# An antibody Fv against a Burkholderiales DNA-binding protein

The surface we are going to look at is a patch of strands and loops on a DNA-binding protein from Burkholderiales. The binder, an antibody Fv, covered a short run of threonine, glutamate, cysteine, arginine and lysine, along with a neighbouring strand and an acidic loop.

Here is the target: MLEKSDSKRGQAVSDSSLSGSNAGPEKIYLDALEKGIWQIQSCTECRKAIFYPRNVCPHCGGTALSWIAPSGNGTVYSSSTIHRSQEHGGDYNVSLIDLDEGARMMSTVLGCAPLDVKIGMPVKARIDSSATQPRVVFDVVEVGK

And here is the starting binder: VH: EVKLHQSGAELVNPGASVKISCKAPGYTSKNPNMEWVKQRPGHGLEWIGEIYFDDGKTNYNEKFKDKATFTADTSSNTAYMQLSSLTSDDSAVYYCAKRGVKYWGQGTTVTVSS VL: DIELTQSPSSMYASLGERVTITCKASQDSSQPVNWFQQKPGKSPKTLIYHTDKLLDGVPSRFSGSGSGQDYSLIISSLEFEDMGIYYCLQILPFSATFGGGTKLELK

The predicted pose of the binder on its target:
């Protein structure tokens, strides 16, 4: 009843000073990215990394999950070029990236032409804040360095 | 309750090696992680490292990377820790632990004669 | 590298007393802490996992809390069987770190 005196506060997950952290794992992930923080989940029972954010470990079924800061290092597992008209921004890369922590995620590899992204290339994550919604993207790591 | 069974106590000479086993129940196979802990009198508990039964990956505490070697036998749900080049500092009780260091083995006492 | 500092290193307490043992991390890793009790000659026994979750079979007088760098184990009303050494452990990516222990003795 008192929660209806402020519909935003009675409906939404408030900051930790007001109601604690009741947000779902996707919201926690996205809110952190807005602050320039990239974090993924790890299961503390089987110690495996998890991506996309969720409530139950897909590896062991455990629910004791924590947020970790990944190194940002990864390797291209698979790569595709997605064709788009120039009107919609042109071609772009979609790749599956194996993180050093063991999770696999879909993302975009930048720093070379989309077609030049090859399986086995080392890559490094960064947060791309150039659009209205930040996202994690990967840059090709220069060979030999 | 997860019951971990470790191999028995060892009395060994300096410079030798010892291999400790830890058997987990078959129903724990979905959680492939096993962790190892050292306890010396006066030095508390130290995390040695972990091994994954499913892919054999290991992570070692840097302090122990040249002392301990982990292996595992997935078919028997048994993990092994070999300690090499034993010195008196290696005299301790060694524990295995599972599910994020939630369940502990009974301990294996290693005594390095002086 | 993260270090855990337990306080106090030892203490005396009376039956029925509320006991608080703390575990302070050198950095905020945002990772959970486990708590263990160890009796002489026995393996450690887990009381609390994932900071505040009570392991099945552990008496409800035990509780855990904390976040950031500061974690606590609380015994709401001390019983004779609670004497022993208490340890915290922080689970970290690719590692884990124990606190130095707290010896709890009956007055």
């Amino acid at each position: 009843m008192l929660e209806k005196s402020d519909s935003k506060r009675g409906q939404a997950v408030s900051d930790s000073s007001l109601s604690g952290s009741n947000a779902g794992p996707e919201k926690i992930y996205l809110d952190a990215l807005e602050k320039g923080i990239w974090q993924i989940q790890s299961c503390t029972e089987c110690r495996k990394a998890i991506f996309y954010p969720r409530n139950v470990c897909p590896h062991c079924g455990g629910t004791a999950l924590s947020w970790i800061a990944p190194s940002g290092n990864g390797t291209v597992y698979s790569s595709s070029t997605i064709h788009r008209s120039q009107e919609h921004g042109g071609d772009y890369n979609v790749s599956l990236i194996d993180l050093d922590e063991g999770a696999r995620m879909m993302s975009t590899v930048l720093g070379c032409a989309p077609l030049d992204v090859k399986i086995g290339m080392p890559v490094k994550a960064r947060i791309d804040s150039s659009a209205t919604q930040p996202r994690v993207v990967f840059d090709v790591v220069e060979v030999g360095k | 309750e997860v019951k971990l069974h470790q191999s028995g106590a060892e009395l060994v000479n300096p410079g030798a090696s010892v291999k400790i086993s830890c058997k987990a129940p078959g129903y724990t196979s979905k959680n492939p992680n096993m962790e190892w802990v050292k306890q010396r009198p006066g030095h508390g508990l130290e995390w040695i490292g972990e091994i994954y039964f499913d892919d054999g990956k290991t992570n070692y505490n840097e302090k122990f990377k040249d002392k301990a070697t982990f292996t595992a036998d997935t078919s028997s749900n048994t993990a092994y820790m070999q300690l090499s080049s034993l010195t008196s500092d290696d005299s301790a009780v060694y524990y295995c632990a599972k599910r994020g260091v939630k369940y502990w083995g009974q301990g294996t006492t290693v005594t390095v004669s002086s | 590298d993260i270090e855990l500092t337990q306080s106090p290193s030892s203490m005396y307490a009376s039956l029925g007393e509320r006991v608080t043992i703390t575990c302070k991390a050198s950095q905020d890793s945002s990772q959970p802490v486990n708590w263990f009790q160890q009796k002489p000659g026995k393996s450690p026994k887990t009381l609390i996992y994932h900071t505040d979750k009570l392991l099945d079979g552990v008496p409800s007088r035990f509780s855990g809390s904390g976040s950031g760098q500061d974690y606590s184990l609380i015994i709401s009303s001390l019983e004779f069987e609670d004497m022993g050494i208490y340890y915290c452990l922080q689970i970290l990516p690719f590692s884990a770190t124990f606190g130095g222990g707290t010896k709890l003795e009956l007055k």

None of these binders was made or tested, so every structure and outcome is a prediction. I'll mark heavy-chain residues H: and light-chain residues L:, and leave the target's unprefixed. Numbering runs sequentially along each chain.

At the start, H:E35 and H:E50 formed salt bridges with R47, H:D54 with K48, and H:R99 and H:K102 with E45. L:H50 lay against T44, A64 and L65. Each candidate was built on the running best and compared with it.

## CDR-L3 and the acidic loop

L:F94->L, when placed in the starting design, favorably shifted predicted binding. The phenylalanine had rested on E101, whereas the leucine only grazed R47. Elsewhere, H:P32 settled against C46 and H:W47 against R47, while H:Y52 and L:I91 lost contacts with R47. Any benefit may have come from this wider rearrangement, since the leucine touched so little. This became the running best.

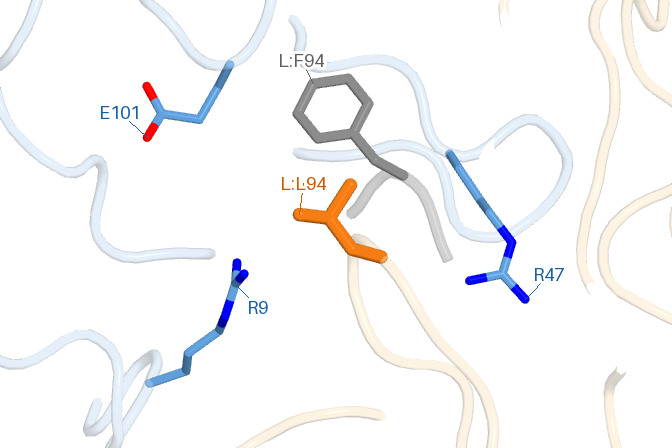
L:F94->L near R47 and E101, with the old side chain gray, the new one orange and target residues blue. Here and below, any dashes link polar atoms that lie close in one sampled model; the text follows the consensus of the predictions, so the two can differ.

Looking at L:S30->N, L:P93->L and L:S95->T, the computed verdict was favorable. Proline had touched I68, and leucine instead reached K48, A49 and E101. L:T95 kept the backbone hydrogen bond to R47, L:N30 made no lasting contact, and H:Y52 regained its bond to the R47 backbone. The leucine's reach is a plausible contributor, though no edit was isolated. All three were carried forward.

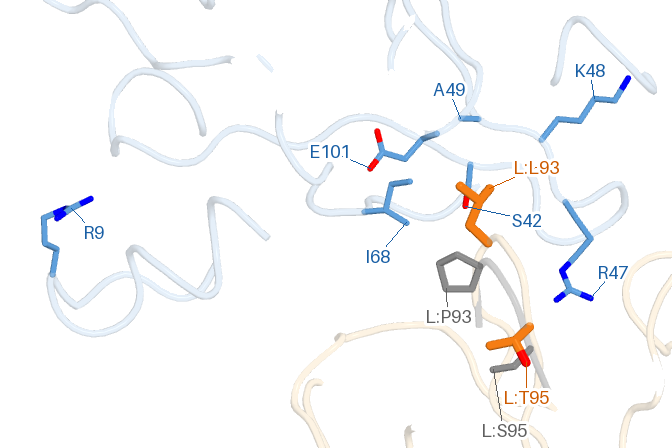
L:P93->L and L:S95->T with R47, K48, A49, I68 and E101.

According to the prediction, H:K30->A, H:R99->N and L:L94->R made the binder better at holding the target. The new arginine lay against E101 and hydrogen-bonded to the backbones of D100 and E101, a natural role for a long, positive donor beside an acidic loop. H:N99 gave up the salt bridge to E45, and H:A30, like the lysine, only skimmed H59 and C60. H:N31 gained packing against C46 and C60. The credit belongs to the set, which joined the running best.

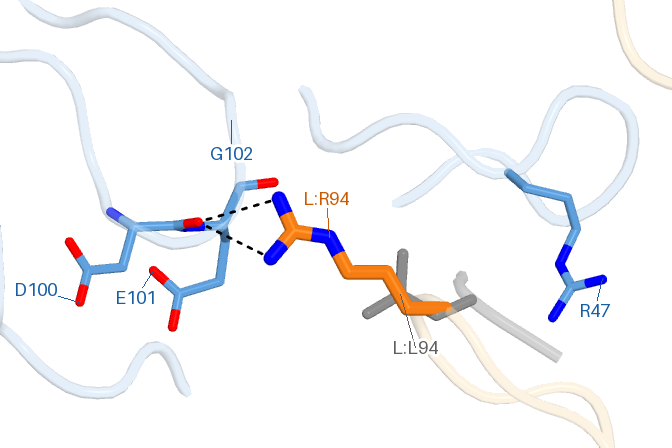
L:L94->R with R47, D100, E101 and G102.

## Around R47 and T44

Basically, H:E50->S, L:H50->F and L:L93->M pushed predicted binding downward. Serine lost the salt bridge to R47. Phenylalanine still covered T44, A64 and L65, but could not make histidine's hydrogen bonds. Methionine added contact with A49 and I68, apparently too little to offset the polar losses, and the candidate was dropped.

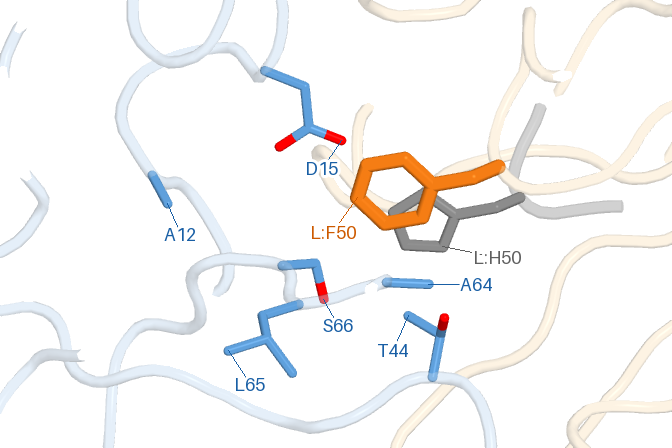
L:H50->F with T44, A64, L65 and S66.

L:N30->Q, L:I91->N and L:T95->S, when placed in the running best, shifted modelled binding unfavorably. Isoleucine had nestled against T44 and R47, and asparagine traded that for a hydrogen bond to R47. L:S95 kept its backbone bond, while L:Q30 brushed Q39 and W67. Losing nonpolar packing may have mattered, although H:Y52 also lost its bond to the R47 backbone. None of these edits was kept.

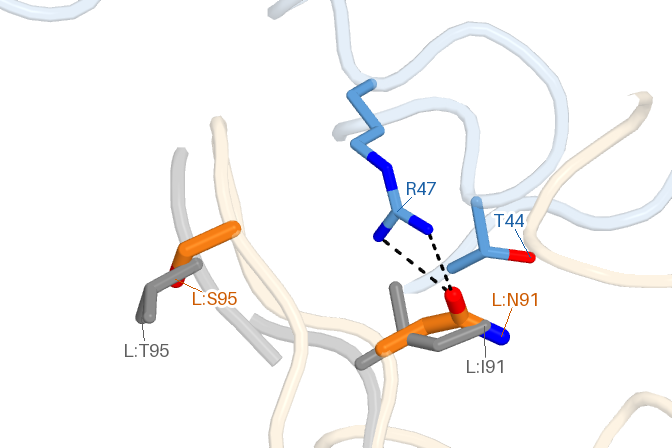
L:I91->N and L:T95->S with T44 and R47.

## CDR-H1 and the partners of E45

For H:A30->S, the predicted verdict was neutral. Serine, like alanine, scarcely reached H59 and C60, so its hydroxyl apparently found nothing useful there. Alanine stayed.

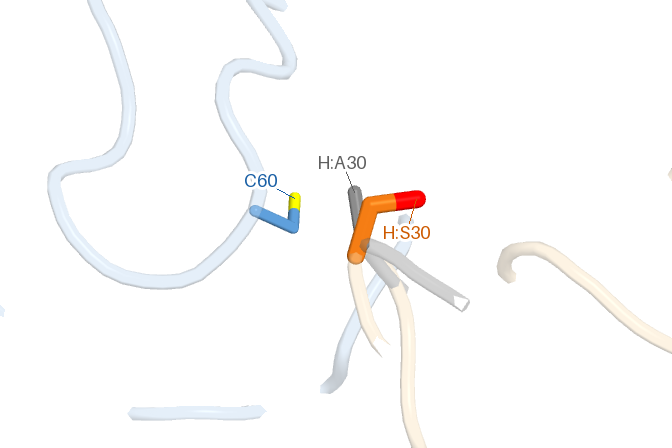
H:A30->S beside C60.

The prediction was that H:N31->L, H:K102->R and L:N30->T made the binder much worse at holding the target. H:N31 had hydrogen-bonded to the E45 backbone and fitted against C46 and C60, whereas leucine managed only a glancing touch on C60. Arginine preserved the E45 salt bridge, and threonine gained contacts with A12, V13 and the W67 backbone. I suspect the loss of H:N31, but it was never edited alone. The running best stood.

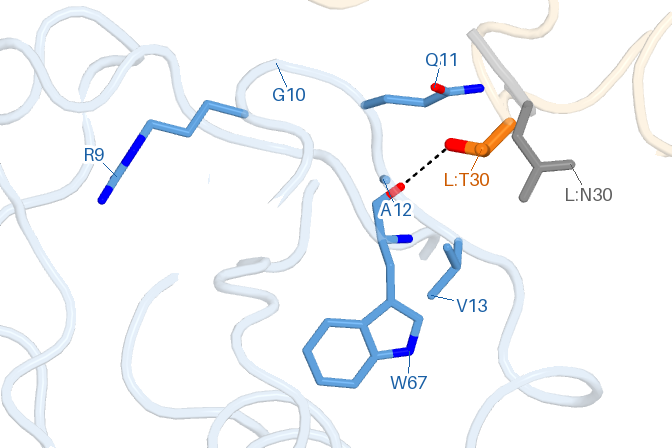
L:N30->T with A12, V13 and W67.

In short, H:K102->S, L:Y49->L and L:H50->W pushed computed binding sharply downward. Serine lost the E45 salt bridge, and leucine lost tyrosine's faint contact with the same residue. The binder took a different pose, with tryptophan on G36 and I127 instead of histidine's site at T44. A bulkier ring and a missing charge pair may together have dislodged it. These edits were discarded.

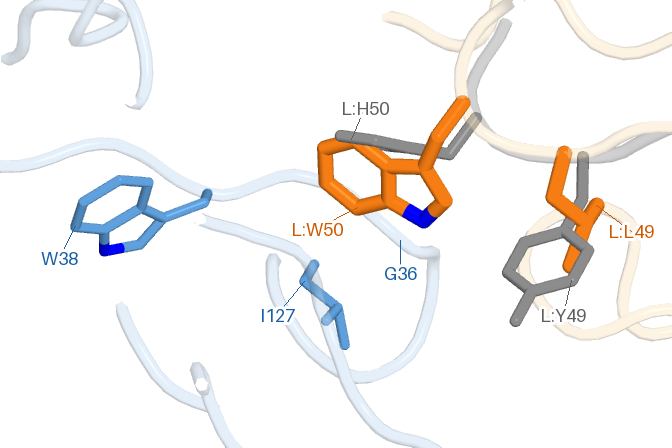
L:H50->W and L:Y49->L with G36, W38 and I127, the old binder laid onto the new pose.

## CDR-H2 and the basic pair

Introducing H:Y52->E, H:D54->Q and H:G100->A into the running best unfavorably shifted predicted binding. The salt bridge to K48 passed from H:D54 to the new glutamate, but tyrosine's hydrogen bonds to the C46 and R47 backbones disappeared. So did glycine's backbone bond with E45. Relocating a charge pair seemingly could not make up for a looser grip on the target's main chain, and the candidate was set aside.

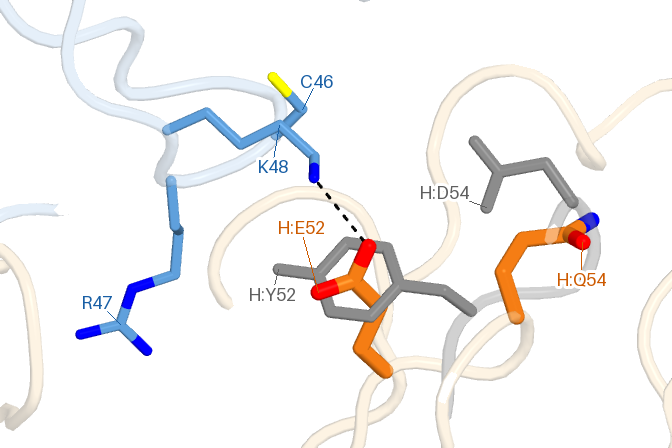
H:Y52->E and H:D54->Q with C46, R47 and K48.

Looking at H:E50->W, L:P32->T and L:H50->V, the modelled verdict was unfavorable. Tryptophan leaned on R47 without answering its charge. Threonine kept S66 but lost T44, and valine retained only A64 from histidine's partners. H:N99 gained a hydrogen bond to E45, while H:D54 lost its bridge to K48. Again, packing appeared a poor substitute for polar pairing, and nothing was carried forward.

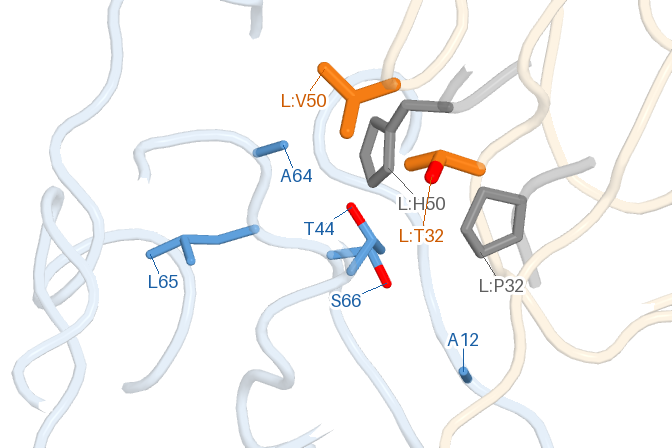
L:H50->V and L:P32->T with T44, A64, L65 and S66.

## CDR-L2 and its framework neighbour

According to the prediction, H:K102->R, L:Y49->F and L:L92->V left the binder worse at holding the target. Arginine still paired with E45, valine kept the backbone bond to R47, and phenylalanine pressed on E45 and A64 where tyrosine had hardly touched. L:I91 did slip off T44, but the contacts don't clearly explain this result. The running best was unchanged.

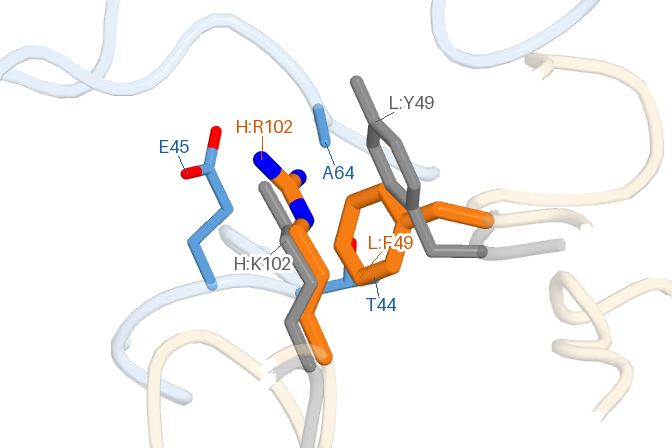
H:K102->R and L:Y49->F with T44, E45 and A64.

Put simply, L:H50->Y drove predicted binding steeply downward. Histidine had hydrogen-bonded to T44 and the L65 backbone. With tyrosine, the binder could not be placed reliably, so there were no new contacts to read. Together with the phenylalanine, tryptophan and valine candidates, this lone edit suggested that the site suited a compact ring with hydrogen-bonding nitrogens. Histidine remained.

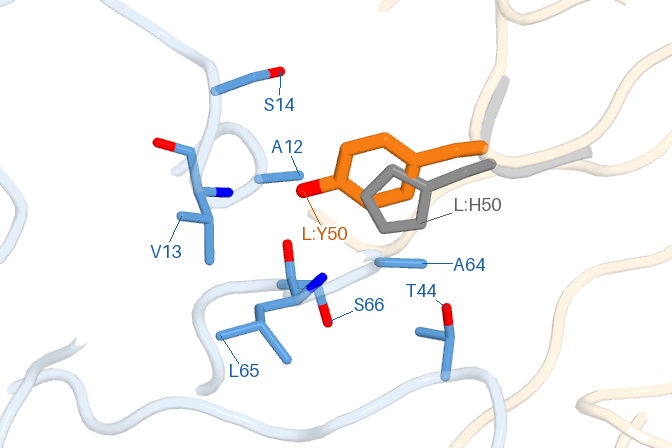
L:H50->Y with T44, A64, L65 and S66, the variant laid onto the earlier design's pose.

## The CDR-L3 backbone

L:L92->I, when placed in the running best, left expected binding about where it was. Both residues bonded to R47 through their backbone, which probably made the side chain's branching unimportant. H:N33 picked up a contact with R47 to no evident benefit, and leucine was retained.

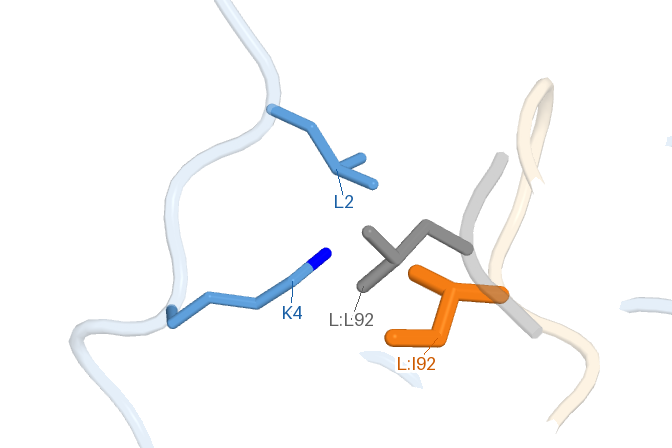
L:L92->I with the target's L2 and K4.

For H:A30->T, L:L92->K and L:T95->I, the computed verdict was unfavorable. Both light-chain positions kept their backbone bonds to R47, and H:T30 stayed at the fringe of H59 and C60. Those unchanged contacts offered no explanation. The edits were dropped.

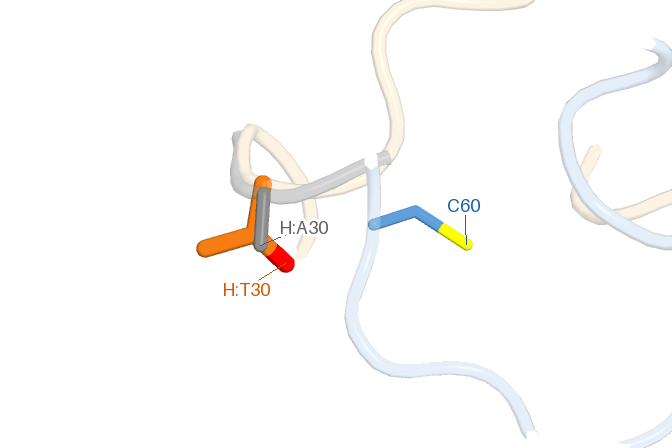
H:A30->T beside C60.

By the prediction, L:N30->Q, L:Y49->I and L:A96->R made the binder far worse at holding the target. The original residues had made little or no contact, yet no trustworthy complex emerged. L:A96 had sat just within reach of R47, so an arginine there might have brought crowding and charge repulsion, though that is conjecture. The candidate was rejected.

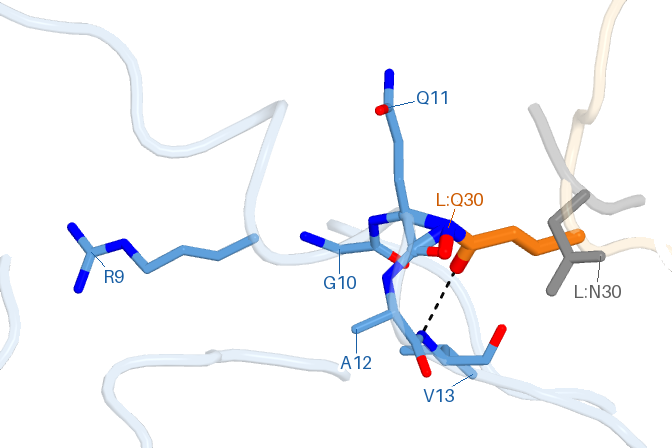
L:N30->Q with the target stretch from R9 to V13.

## CDR-H3 against E45

Basically, H:G100->Q pushed modelled binding far downward. Glutamine touched T44, E45 and R47, and even hydrogen-bonded to R47. But glycine's backbone bond with E45 vanished, and H:N31 lost its hold on E45, C46 and C60. Alanine had broken the same bond at H:100, so the close approach probably depended on having no side chain. Glycine stayed.

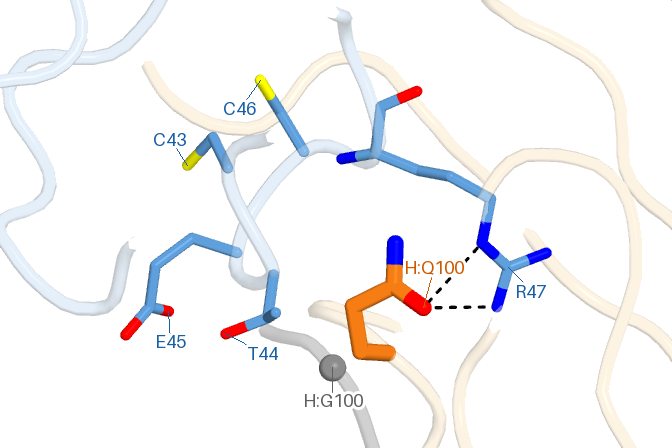
H:G100->Q with T44, E45, C46 and R47.

Placing H:K102->V, L:N30->P and L:D52->S in the running best gave a strongly unfavorable shift in predicted binding. Valine could not replace lysine's salt bridge to E45. Proline just brushed W67, its neighbour L:Q31 lost a hydrogen bond to S66, and L:52 had no lasting contact either way. As with serine at H:102, losing the charge was a likely contributor, though neither case isolated it. These edits were not kept.

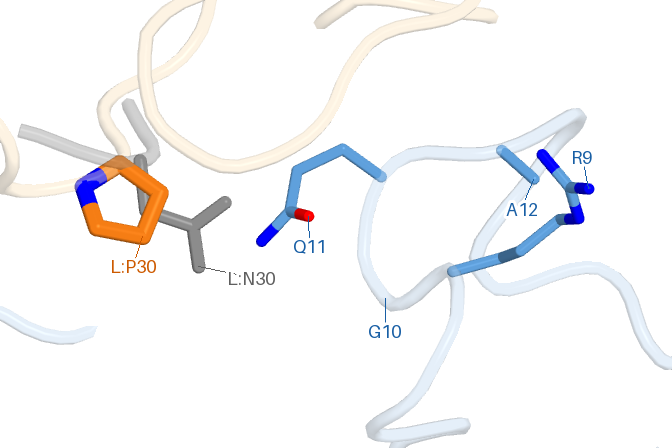
L:N30->P with R9, G10, Q11 and A12.

## The whole interface

The overall best was the third candidate, predicted to bind far better than the start. Relative to that start, it carried H:K30->A, H:R99->N, L:S30->N, L:P93->L, L:F94->R and L:S95->T.

Here is its sequence: VH: EVKLHQSGAELVNPGASVKISCKAPGYTSANPNMEWVKQRPGHGLEWIGEIYFDDGKTNYNEKFKDKATFTADTSSNTAYMQLSSLTSDDSAVYYCAKNGVKYWGQGTTVTVSS VL: DIELTQSPSSMYASLGERVTITCKASQDSNQPVNWFQQKPGKSPKTLIYHTDKLLDGVPSRFSGSGSGQDYSLIISSLEFEDMGIYYCLQILLRTATFGGGTKLELK

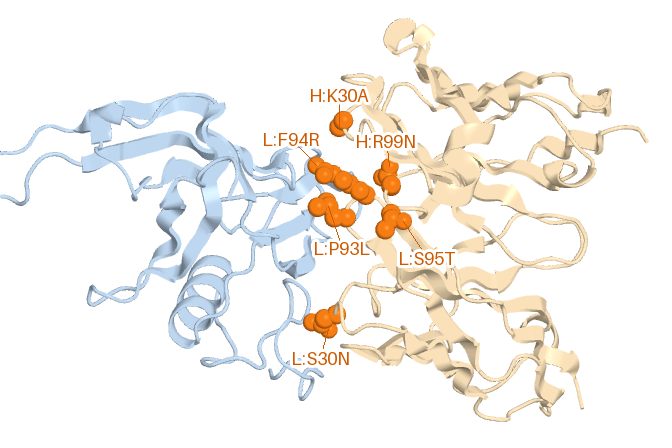
The final complex, with the target pale blue, the binder pale orange and side chains that differ from the start as orange spheres.

So what does this target want? The predictions favor acidic side chains at H:35 and H:50 facing R47, another at H:54 facing K48, and lysine at H:102 facing E45. They also favor hydrogen bonds to the target's backbone from H:N31, H:Y52, H:G100, L:Q31 and L:H50. Glycine at H:100 and histidine at L:50 have the firmest support, since each was edited alone. The rest is inferred from grouped edits and retained contacts.

In CDR-L3, the predictions favor nonpolar packing at L:91 and L:93, backbone bonds to R47 from L:92 and L:95, and a long, positive donor at L:94 reaching D100 and E101. They argue against a side chain at H:100, a larger or nonpolar residue at L:50, and giving up the central polar pairs for extra packing.